Interviewer: The target is a stress-response A/B barrel domain-containing protein from a Nitrospirota bacterium: MIRHIVLFKLKPNITKQEVEGLTKGLNGLKESIKQVRALTVEMDVGGTPSSCDLALDALFDNMADVKTYSESPAHIEIVKMVERLCESRMKIDYQIKDASL

The starting antibody Fv is: VH: DVQLQESGPGLVKPSQSLSLTCTVTGYSITGAFSWNWIRQFPGNELEWMGYISFRGRTSYNPSLKSRISITRDTSKNQFFLQLNPVTTEDTATYYCARGMFFLFYFAYWGQGTLVTVSA VL: DIKMTQSPSLMSASPGEKVTMTCSASSSEGFIYWYQQKPRSSPKPWIYLASLLASGVPARFSGSGSGTSYSLTISSMEAEDAATYYCQQEKDNLFTFGAGTKLEIK

A model of the two together, with the target as the first chain:
């Protein structure tokens, strides 16, 4: 299985409604895209200079499914919102054994 | 690119059924999103009527619940509005729209079709 | 039972004037969207999530607000901005539009 993690740094001055909308939209991807086996979106609680603001953690069967997910219209619409609300993002995809998650 | 287009009769008599079709091109209605009907009255007031989701589940405005039915034909990539019975108060421009599921905004609208309900 | 109240219902502005219109929601728990509509056209998404400009919307537009009070502002009116603007909120899978503010050019 593939674990897909994205770390987001939000733009300064982002509003509460914008953050809630982004997180709701990102969480909605698990319902909209069948290749997603699991997906969670959580806010950072550390608040350090090296902390990001938001993390997406998702599971896929393989990298082909990650590609299908990335190209889906629902993902494309959410990415437009990410580009408007986030200063930066970093992502990693790595192989894991069978996950009971 | 996604396009939506409404079609159907422009004139309906009171107590009859209003039937409209939304034809979607550029994206499958089973892929994602909500597929909505929204109407605009002659005084320019907008009313959301209901949707059918990409999974085929429906949700309706409570004000219309006994009169409205939204269905789809996935082989033709179309979804449909039925409103029965109608009165002259149902005279409006009817739009179909693609909604972002879980964020509840309407990014893509059809051009609209005027339906007049009169004797 | 969401109610959206827009004010004013009608206004006009000269080119270059600052324009502000308001939208009051009966519930503080919904997301706020704005749409622009010109005559003989369908509504167009204009502002998402109270303050995020839709693609292609000129930078002179802004949205603000929180809780139950929201506004759309044009920093310097242009003739092409003459339109009707609608706010919209969702709560409990019910979508409600305001009655609109018609903005005319002087």
């Amino acid at each position: 299985m593939i674990r897909h993690i994205v770390l987001f740094k939000l733009k300064p001055n982002i509003t509460k409604q914008e953050v809630e909308g982004l997180t709701k939209g990102l969480n909605g991807l698990k319902e909209s895209i069948k290749q997603v086996r699991a997906l969670t979106v959580e806010m950072d609680v550390g608040g350090t200079p090296s902390s990001c603001d938001l993390a997406l953690d998702a599971l896929f069967d393989n990298m082909a499914d990650v590609k299908t997910y990335s190209e889906s219209p629902a993902h494309i619409e959410i990415v437009k919102m990410v580009e408007r609300l986030c200063e930066s993002r970093m992502k990693i995809d790595y192989q894991i054994k069978d996950a009971s998650l | 690119d996604v396009q939506l287009q409404e079609s159907g009769p422009g004139l309906v008599k009171p107590s009859q059924s209003l039937s409209l079709t939304c034809t979607v091109t550029g994206y499958s209605i089973t892929g994602a999103f909500s597929w909505n009907w929204i109407r605009q009255f002659p005084g320019n007031e907008l009313e959301w009527m209901g949707y059918i989701s990409f999974r085929g589940r429906t949700s309706y405005n409570p004000s219309l619940k006994s009169r409205i039915s939204i269905t789809r034909d996935t082989s033709k990539n179309q979804f449909f509005l039925q409103l029965n019975p109608v009165t002259t108060e149902d005279t409006a421009t009817y739009y179909c729209a693609r909604g972002m599921f879980f964020l509840f905004y309407f990014a893509y609208w059809g051009q609209g079709t005027l339906v007049t309900v009169s004797a | 039972d969401i109610k959206m109240t827009q004010s004013p219902s009608l206004m006009s502005a000269s080119p270059g004037e600052k324009v502000t219109m308001t939208c009051s929601a009966s519930s503080s728990e919904g997301f706020i969207y704005w749409y622009q509509q010109k005559p003989r056209s369908s509504p167009k998404p204009w502002i998402y999530l109270a303050s995020l400009l839709a693609s292609g919307v000129p930078a002179r537009f802004s949205g603000s607000g929180s809780g139950t009070s929201y506004s759309l502002t044009i920093s310097s009116m242009e003739a092409e901005d003459a339109a009707t603007y609608y706010c919209q909120q969702e709560k409990d899978n019910l979508f409600t539009f305001g009655a609109g503010t018609k903005l005319e050019i002087k």

Where do they meet?

Designer: On a helical face of the target. VH covers the area around Glu31 and Glu77, while VL reaches Gln17 and Arg84. Numbering is sequential along each chain, and residues without a VH or VL label belong to the target. All structures and outcomes here are computed by a predictive model, not measured.

Interviewer: Is the design with VH F102A and Y105F predicted to be a stronger binder?

Designer: Yes, stronger, and it becomes the baseline. In CDR-H3, VH Phe102 lies against Gly28 and Glu31, whereas alanine only grazes the helix. VH position 105 gives up a faint contact with Glu77. Meanwhile, VH Phe101 gains contacts with Gly28, Leu29 and Ser32. Removing one ring may let its neighbour settle in, though the two changes aren't tested separately.

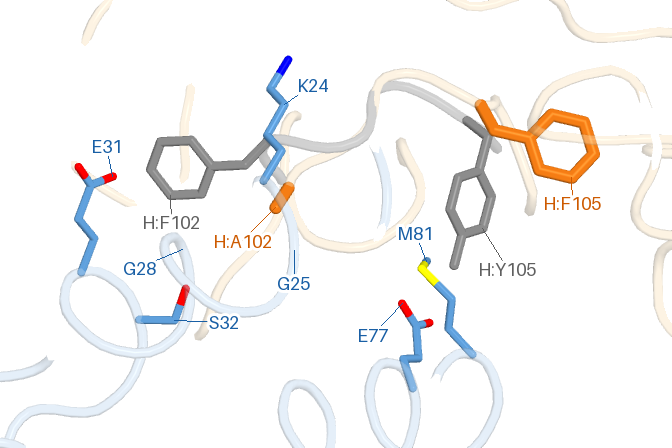
VH F102A and Y105F near Gly28, Glu31 and Glu77, with old side chains gray, new ones orange and target residues blue. Throughout, dashed lines are the polar contacts of just the one model drawn; the discussion ignores those that don't recur across predictions.

Interviewer: Do VH F101R and VL L49Y improve the modelled fit?

Designer: No, predicted binding worsens sharply, with no reliable placement of the antibody. VH Phe101 normally sits between helices, against residues including Leu29 and Ile78, a greasy spot for a charged arginine. Tyrosine may also crowd the place where VL Leu49 meets Glu18, Gly21 and Met81. Either could be responsible.

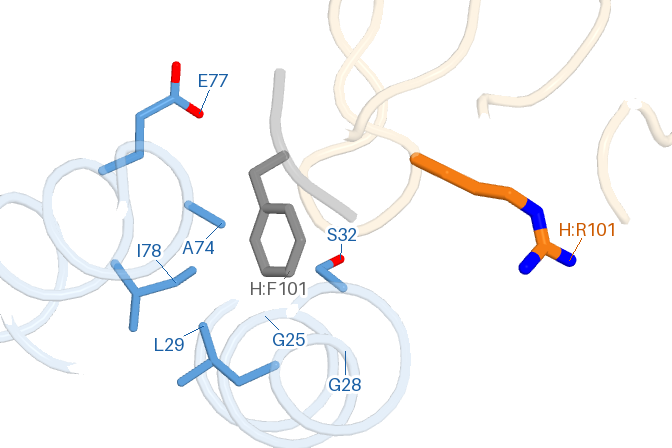
VH F101R laid onto the baseline pose, near Gly28, Leu29 and Ile78.

Interviewer: In what direction, if any, would VH A102E move predicted binding?

Designer: Downward. Unlike the alanine, glutamate rests against Lys24 and Gly28, and its backbone hydrogen-bonds to Lys24. But VH Phe101 loses Gly28, Leu29 and Ser32. I infer that a long side chain here costs its neighbour more than it contributes.

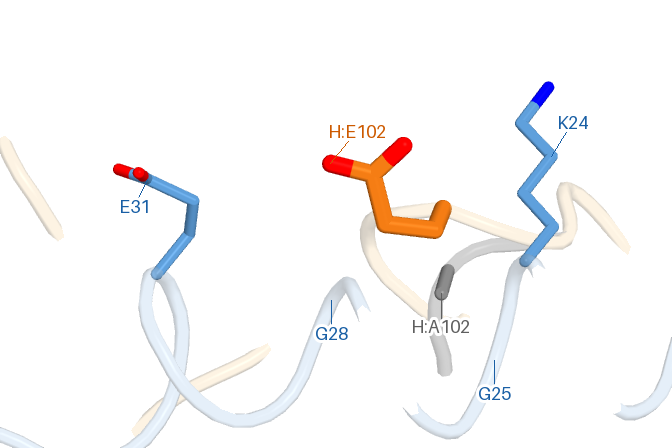
VH A102E beside Lys24, Gly28 and Glu31.

Interviewer: Is the VH F33I, F101Y and L103Q design expected to bind more strongly?

Designer: No, it's predicted to be much weaker, and its pose is uncertain. Three contacts are altered at once: VH Phe33 on Glu77, VH Phe101 between the helices, and VH Leu103 on Lys24. Each position loses a ring or gains polarity, so I can't single one out.

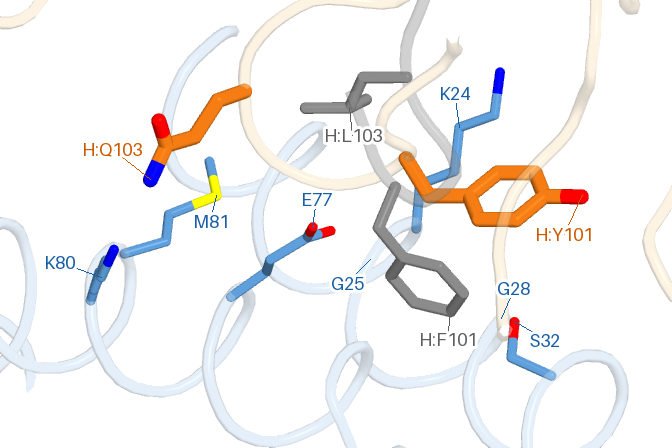
VH F101Y and L103Q near Lys24, Ser32, Glu77 and Met81.

Interviewer: Do VL Y48P, L49A and L53M improve predicted complementarity?

Designer: No, it worsens greatly, and no convincing complex forms. In the baseline, framework VL Tyr48 and the backbone of VL Leu53 hydrogen-bond to Arg84. Proline removes the hydroxyl and may distort the entry to CDR-L2, while alanine has less reach toward Met81.

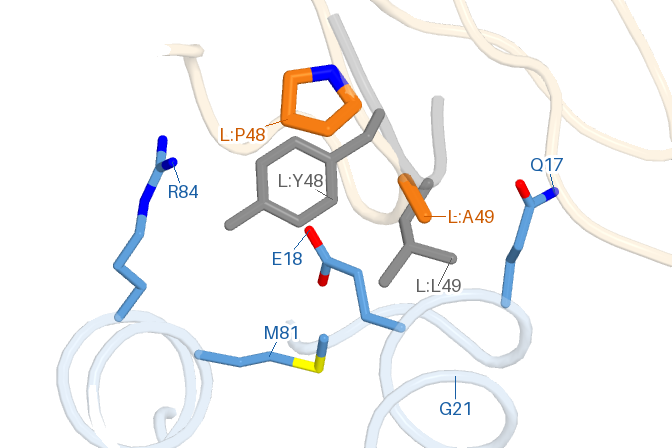
VL L49A and Y48P laid onto the baseline pose, near Glu18, Met81 and Arg84.

Interviewer: Which way would VL L52R and L53F move predicted binding?

Designer: Far downward, again without a dependable pose. VL Leu52 lies against Arg84 and Leu85, so arginine there may be repelled by the target's own positive charge. The new ring could also disturb the backbone bond from VL position 53 to Arg84.

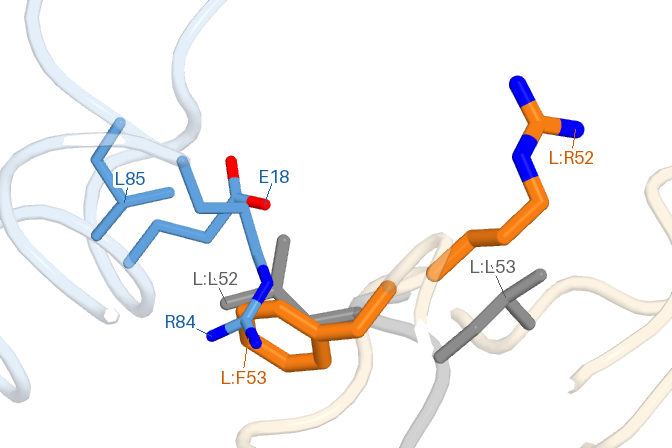
VL L52R and L53F near Glu18, Arg84 and Leu85.

Interviewer: Is VH A107L a stronger binder in the model?

Designer: Yes, stronger, and it's carried forward. The alanine makes no consistent target contact, and leucine just brushes Glu77. That hardly explains the gain, though the larger side chain might support the base of CDR-H3.

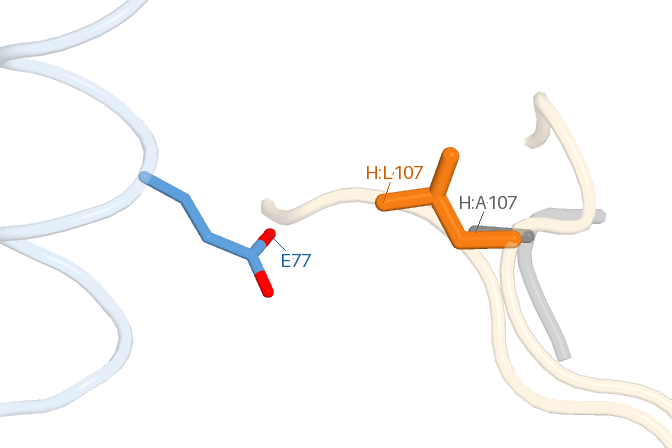
VH A107L near Glu77.

Interviewer: Do VH R55K, VH L103F and VL N93D improve the modelled interface?

Designer: Yes, predicted binding improves, and all three join the baseline. VH Leu103 only skims the surface here, while phenylalanine packs against Gly21, Lys24, Gly25 and Met81. Glycines leave a helix face open for a flat ring, so this is a plausible contributor, though it isn't isolated. VH Lys55 keeps the salt bridge to Glu31 but loses arginine's bond to that residue's backbone. VL position 93 has no lasting contact either way.

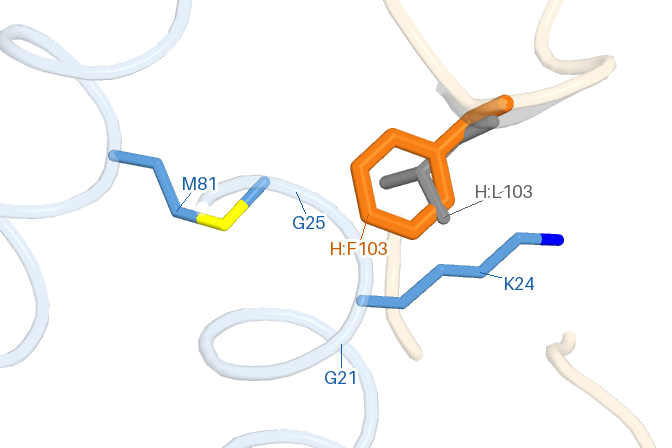
VH L103F beside Gly21, Lys24, Gly25 and Met81.

Interviewer: Where would VH S34D and VL F95A take predicted binding?

Designer: Upward, making this the baseline. Neither position consistently touches the target, before or after. VH Met100 picks up Met81 as VL Leu49 releases it, which suggests some loop rearrangement, but the contacts don't explain the improvement.

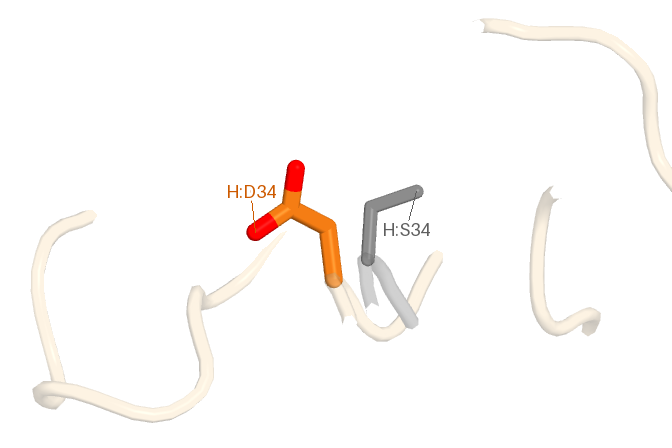
VH S34D, with no target residue close enough to draw.

Interviewer: Is the design with VH F103Y and VL L49P predicted to be stronger?

Designer: No, far weaker, with no trustworthy pose. VH Phe103 sits close against the glycines, where an added hydroxyl may lack room. Proline replaces VL Leu49, which touches Gly21, and could bend CDR-L2. The two effects can't be separated.

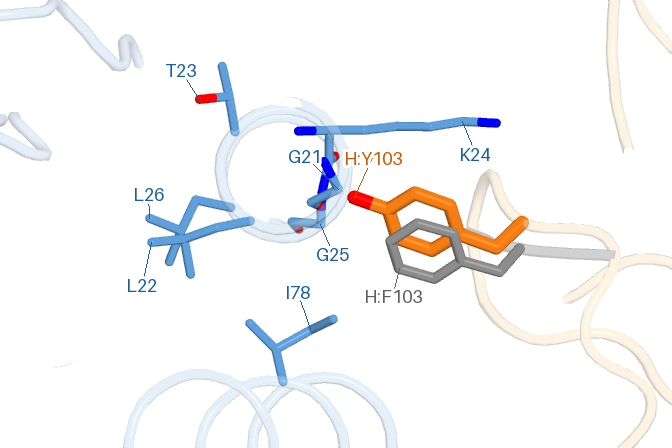
VH F103Y laid onto the baseline pose, near Gly21, Lys24 and Gly25.

Interviewer: Do VH K55Y and R98I improve the computed fit?

Designer: No, predicted binding worsens. Two salt bridges go: VH Tyr55 merely rests on Glu31, and VH Ile98 no longer holds Glu77. VH also loses some packing on Ser32, Pro73 and Met81, and new VL contacts don't compensate. These glutamates seem to prefer positive partners.

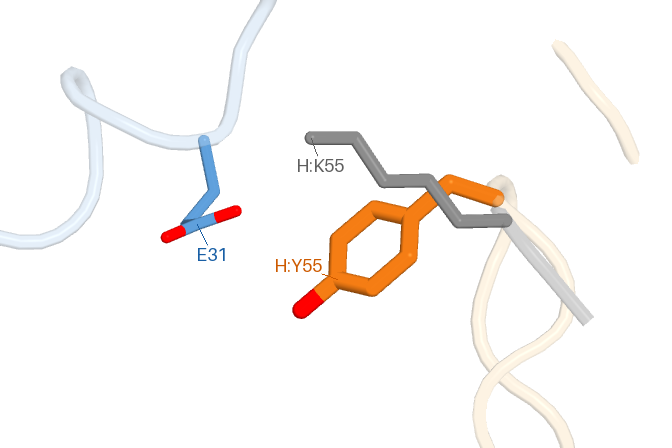
VH K55Y beside Glu31, with the baseline binder laid onto the new pose.

Interviewer: In what direction would VH T30A, S59N and A102S move predicted binding?

Designer: It stays about level, so the baseline stands. VH positions 30 and 59 remain without regular target contact. Serine keeps the backbone bond to Lys24 that VH Ala102 makes by this stage, consistent with a small side chain being enough. VH Phe54 gains contact with Glu31, without clear benefit.

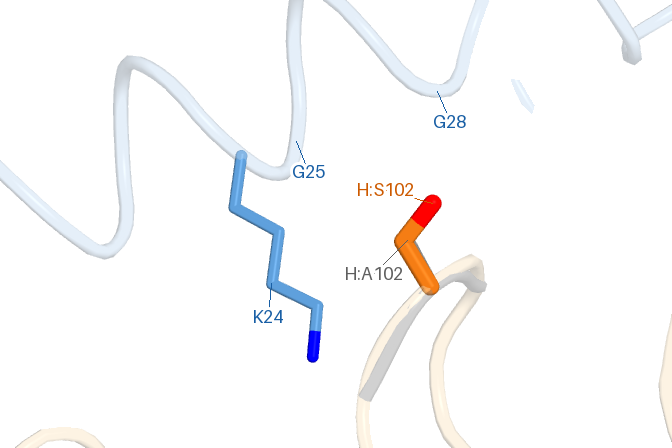
VH A102S near Lys24, Gly25 and Gly28.

Interviewer: Is the VH F33V and VL L53V design expected to be stronger?

Designer: No, weaker. VH Phe33, in CDR-H1, covers Pro73 and Glu77, and valine falls short of both. VL Val53 keeps the backbone bond to Arg84. The missing ring is therefore the likelier cause, although contacts around Met81 also shift.

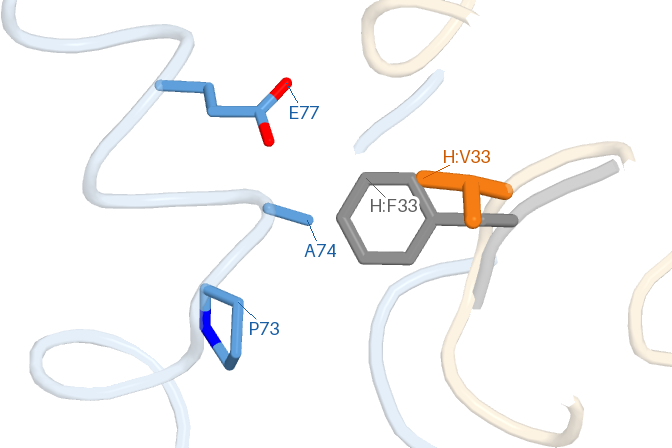
VH F33V near Pro73, Ala74 and Glu77.

Interviewer: Do VL L49Y and A50D improve predicted complementarity?

Designer: No, it worsens markedly, and the model can't place the antibody with confidence. VL Leu49 touches Gly21, and the backbone of VL Ala50 bonds to Gln17. Tyrosine adds bulk at this close approach, while aspartate brings negative charge near Glu18. Both are plausible liabilities.

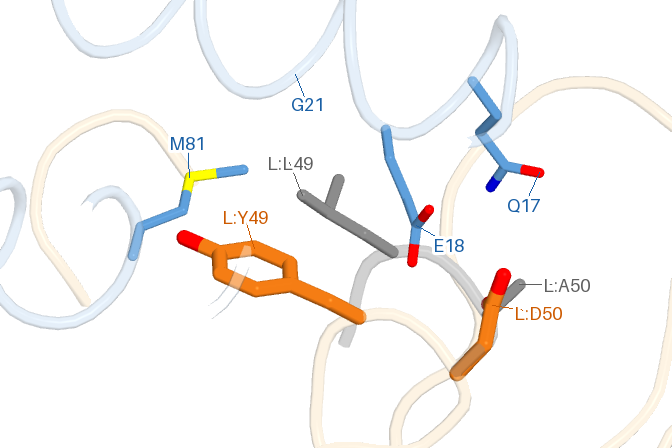
VL L49Y and A50D near Gln17, Glu18 and Gly21.

Interviewer: Which way would VL Y48F and L52N move predicted binding?

Designer: Neither way appreciably, so they aren't kept. Phenylalanine packs on Met81 as the tyrosine does, suggesting the hydroxyl is dispensable here. Asparagine trades leucine's contact with Arg84 and Leu85 for a hydrogen bond to Glu18. That may offset the losses, which include nearby contacts with Gln17, Gly21 and Met81.

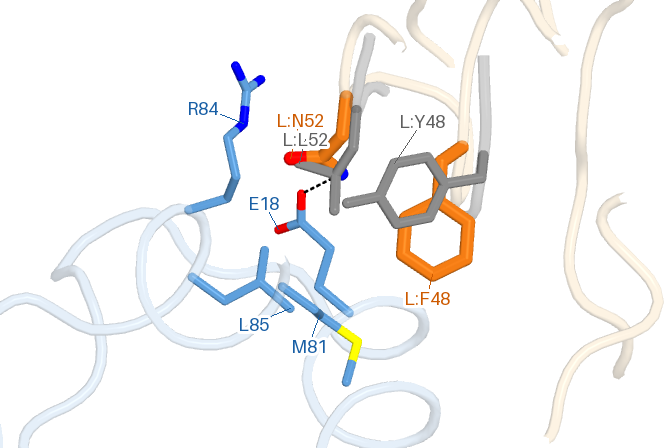
VL L52N and Y48F near Glu18, Met81, Arg84 and Leu85.

Interviewer: Is the VH F33Y and F101S design a stronger binder in the model?

Designer: No, much weaker. VH Tyr33 keeps the ring's packing and adds hydrogen bonds to Glu77 and the Ala74 backbone. VH Ser101 bonds to Ser32 but gives up Gly28, Leu29 and Ile78. The extra hydrogen bonds apparently can't replace a ring filling that hydrophobic space.

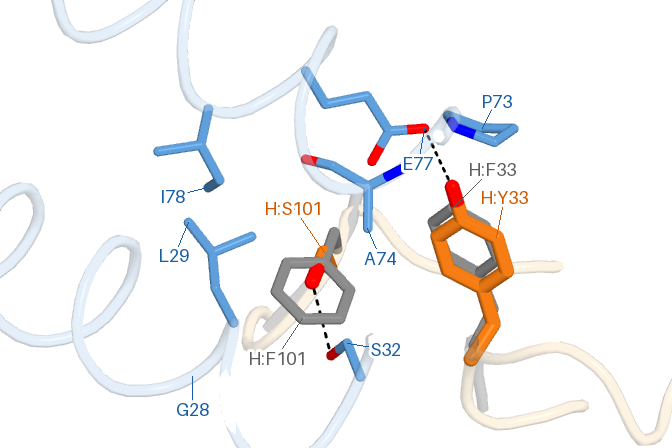
VH F101S and F33Y near Leu29, Ser32, Ala74, Glu77 and Ile78.

Interviewer: Does VH F101Y alone improve the modelled fit?

Designer: No, predicted binding is essentially unchanged, and phenylalanine stays. Tyrosine preserves the packing and the backbone bond to Glu77, adding hydrogen bonds to the backbone at Gly28 and Ser32. Burying a hydroxyl may cost what those bonds return. This also suggests that VH F33I or L103Q caused the earlier three-change drop, although that baseline differs.

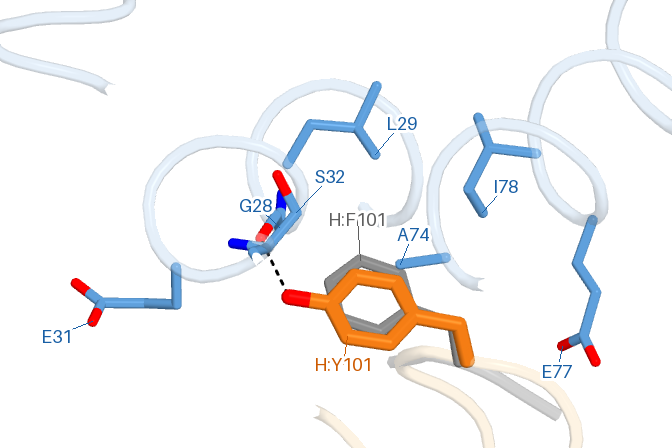
VH F101Y near Gly28, Leu29, Ser32 and Ile78.

Interviewer: Which design comes out best overall?

Designer: The one carrying VH S34D, R55K, F102A, L103F, Y105F and A107L, with VL N93D and F95A. It has a confidently modelled interface and is predicted to bind far better than the start.

Its sequence is: VH: DVQLQESGPGLVKPSQSLSLTCTVTGYSITGAFDWNWIRQFPGNELEWMGYISFKGRTSYNPSLKSRISITRDTSKNQFFLQLNPVTTEDTATYYCARGMFAFFFFLYWGQGTLVTVSA VL: DIKMTQSPSLMSASPGEKVTMTCSASSSEGFIYWYQQKPRSSPKPWIYLASLLASGVPARFSGSGSGTSYSLTISSMEAEDAATYYCQQEKDDLATFGAGTKLEIK

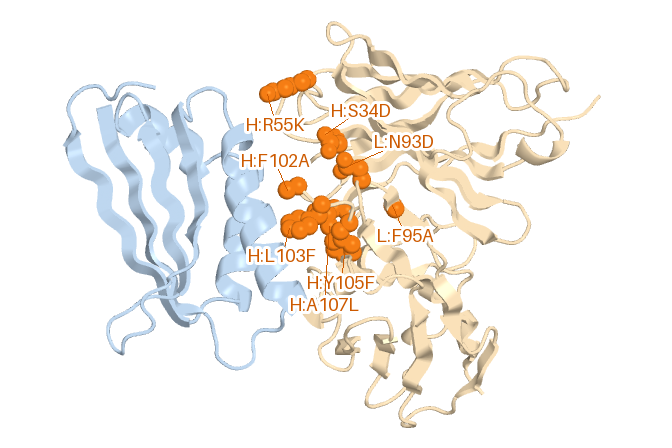
The final complex, with the target pale blue, the binder pale orange and changed side chains as orange spheres.

Interviewer: What does this target want from a binder?

Designer: The predictions favor two aromatic rings in CDR-H3 with a small residue between them. That means phenylalanine or tyrosine at VH 101 against Leu29 and Ile78, alanine or serine at VH 102, and phenylalanine at VH 103 over Gly21 and Gly25. They also favor a ring at VH 33 by Pro73, and positive charges at VH 55 and 98 for Glu31 and Glu77.

On the VL side, the favored design keeps Phe31 against the helix around Gly21 and Glu90 paired with Lys24, though neither is varied. It also has a ring at VL 48 on Met81 and keeps VL Leu49. Every design replacing that leucine fares badly, but always alongside other changes.

The predictions argue against a large side chain at VH 102 and against trading ring packing for hydrogen bonds. With less certainty, they also discourage prolines or new charges in and around CDR-L2.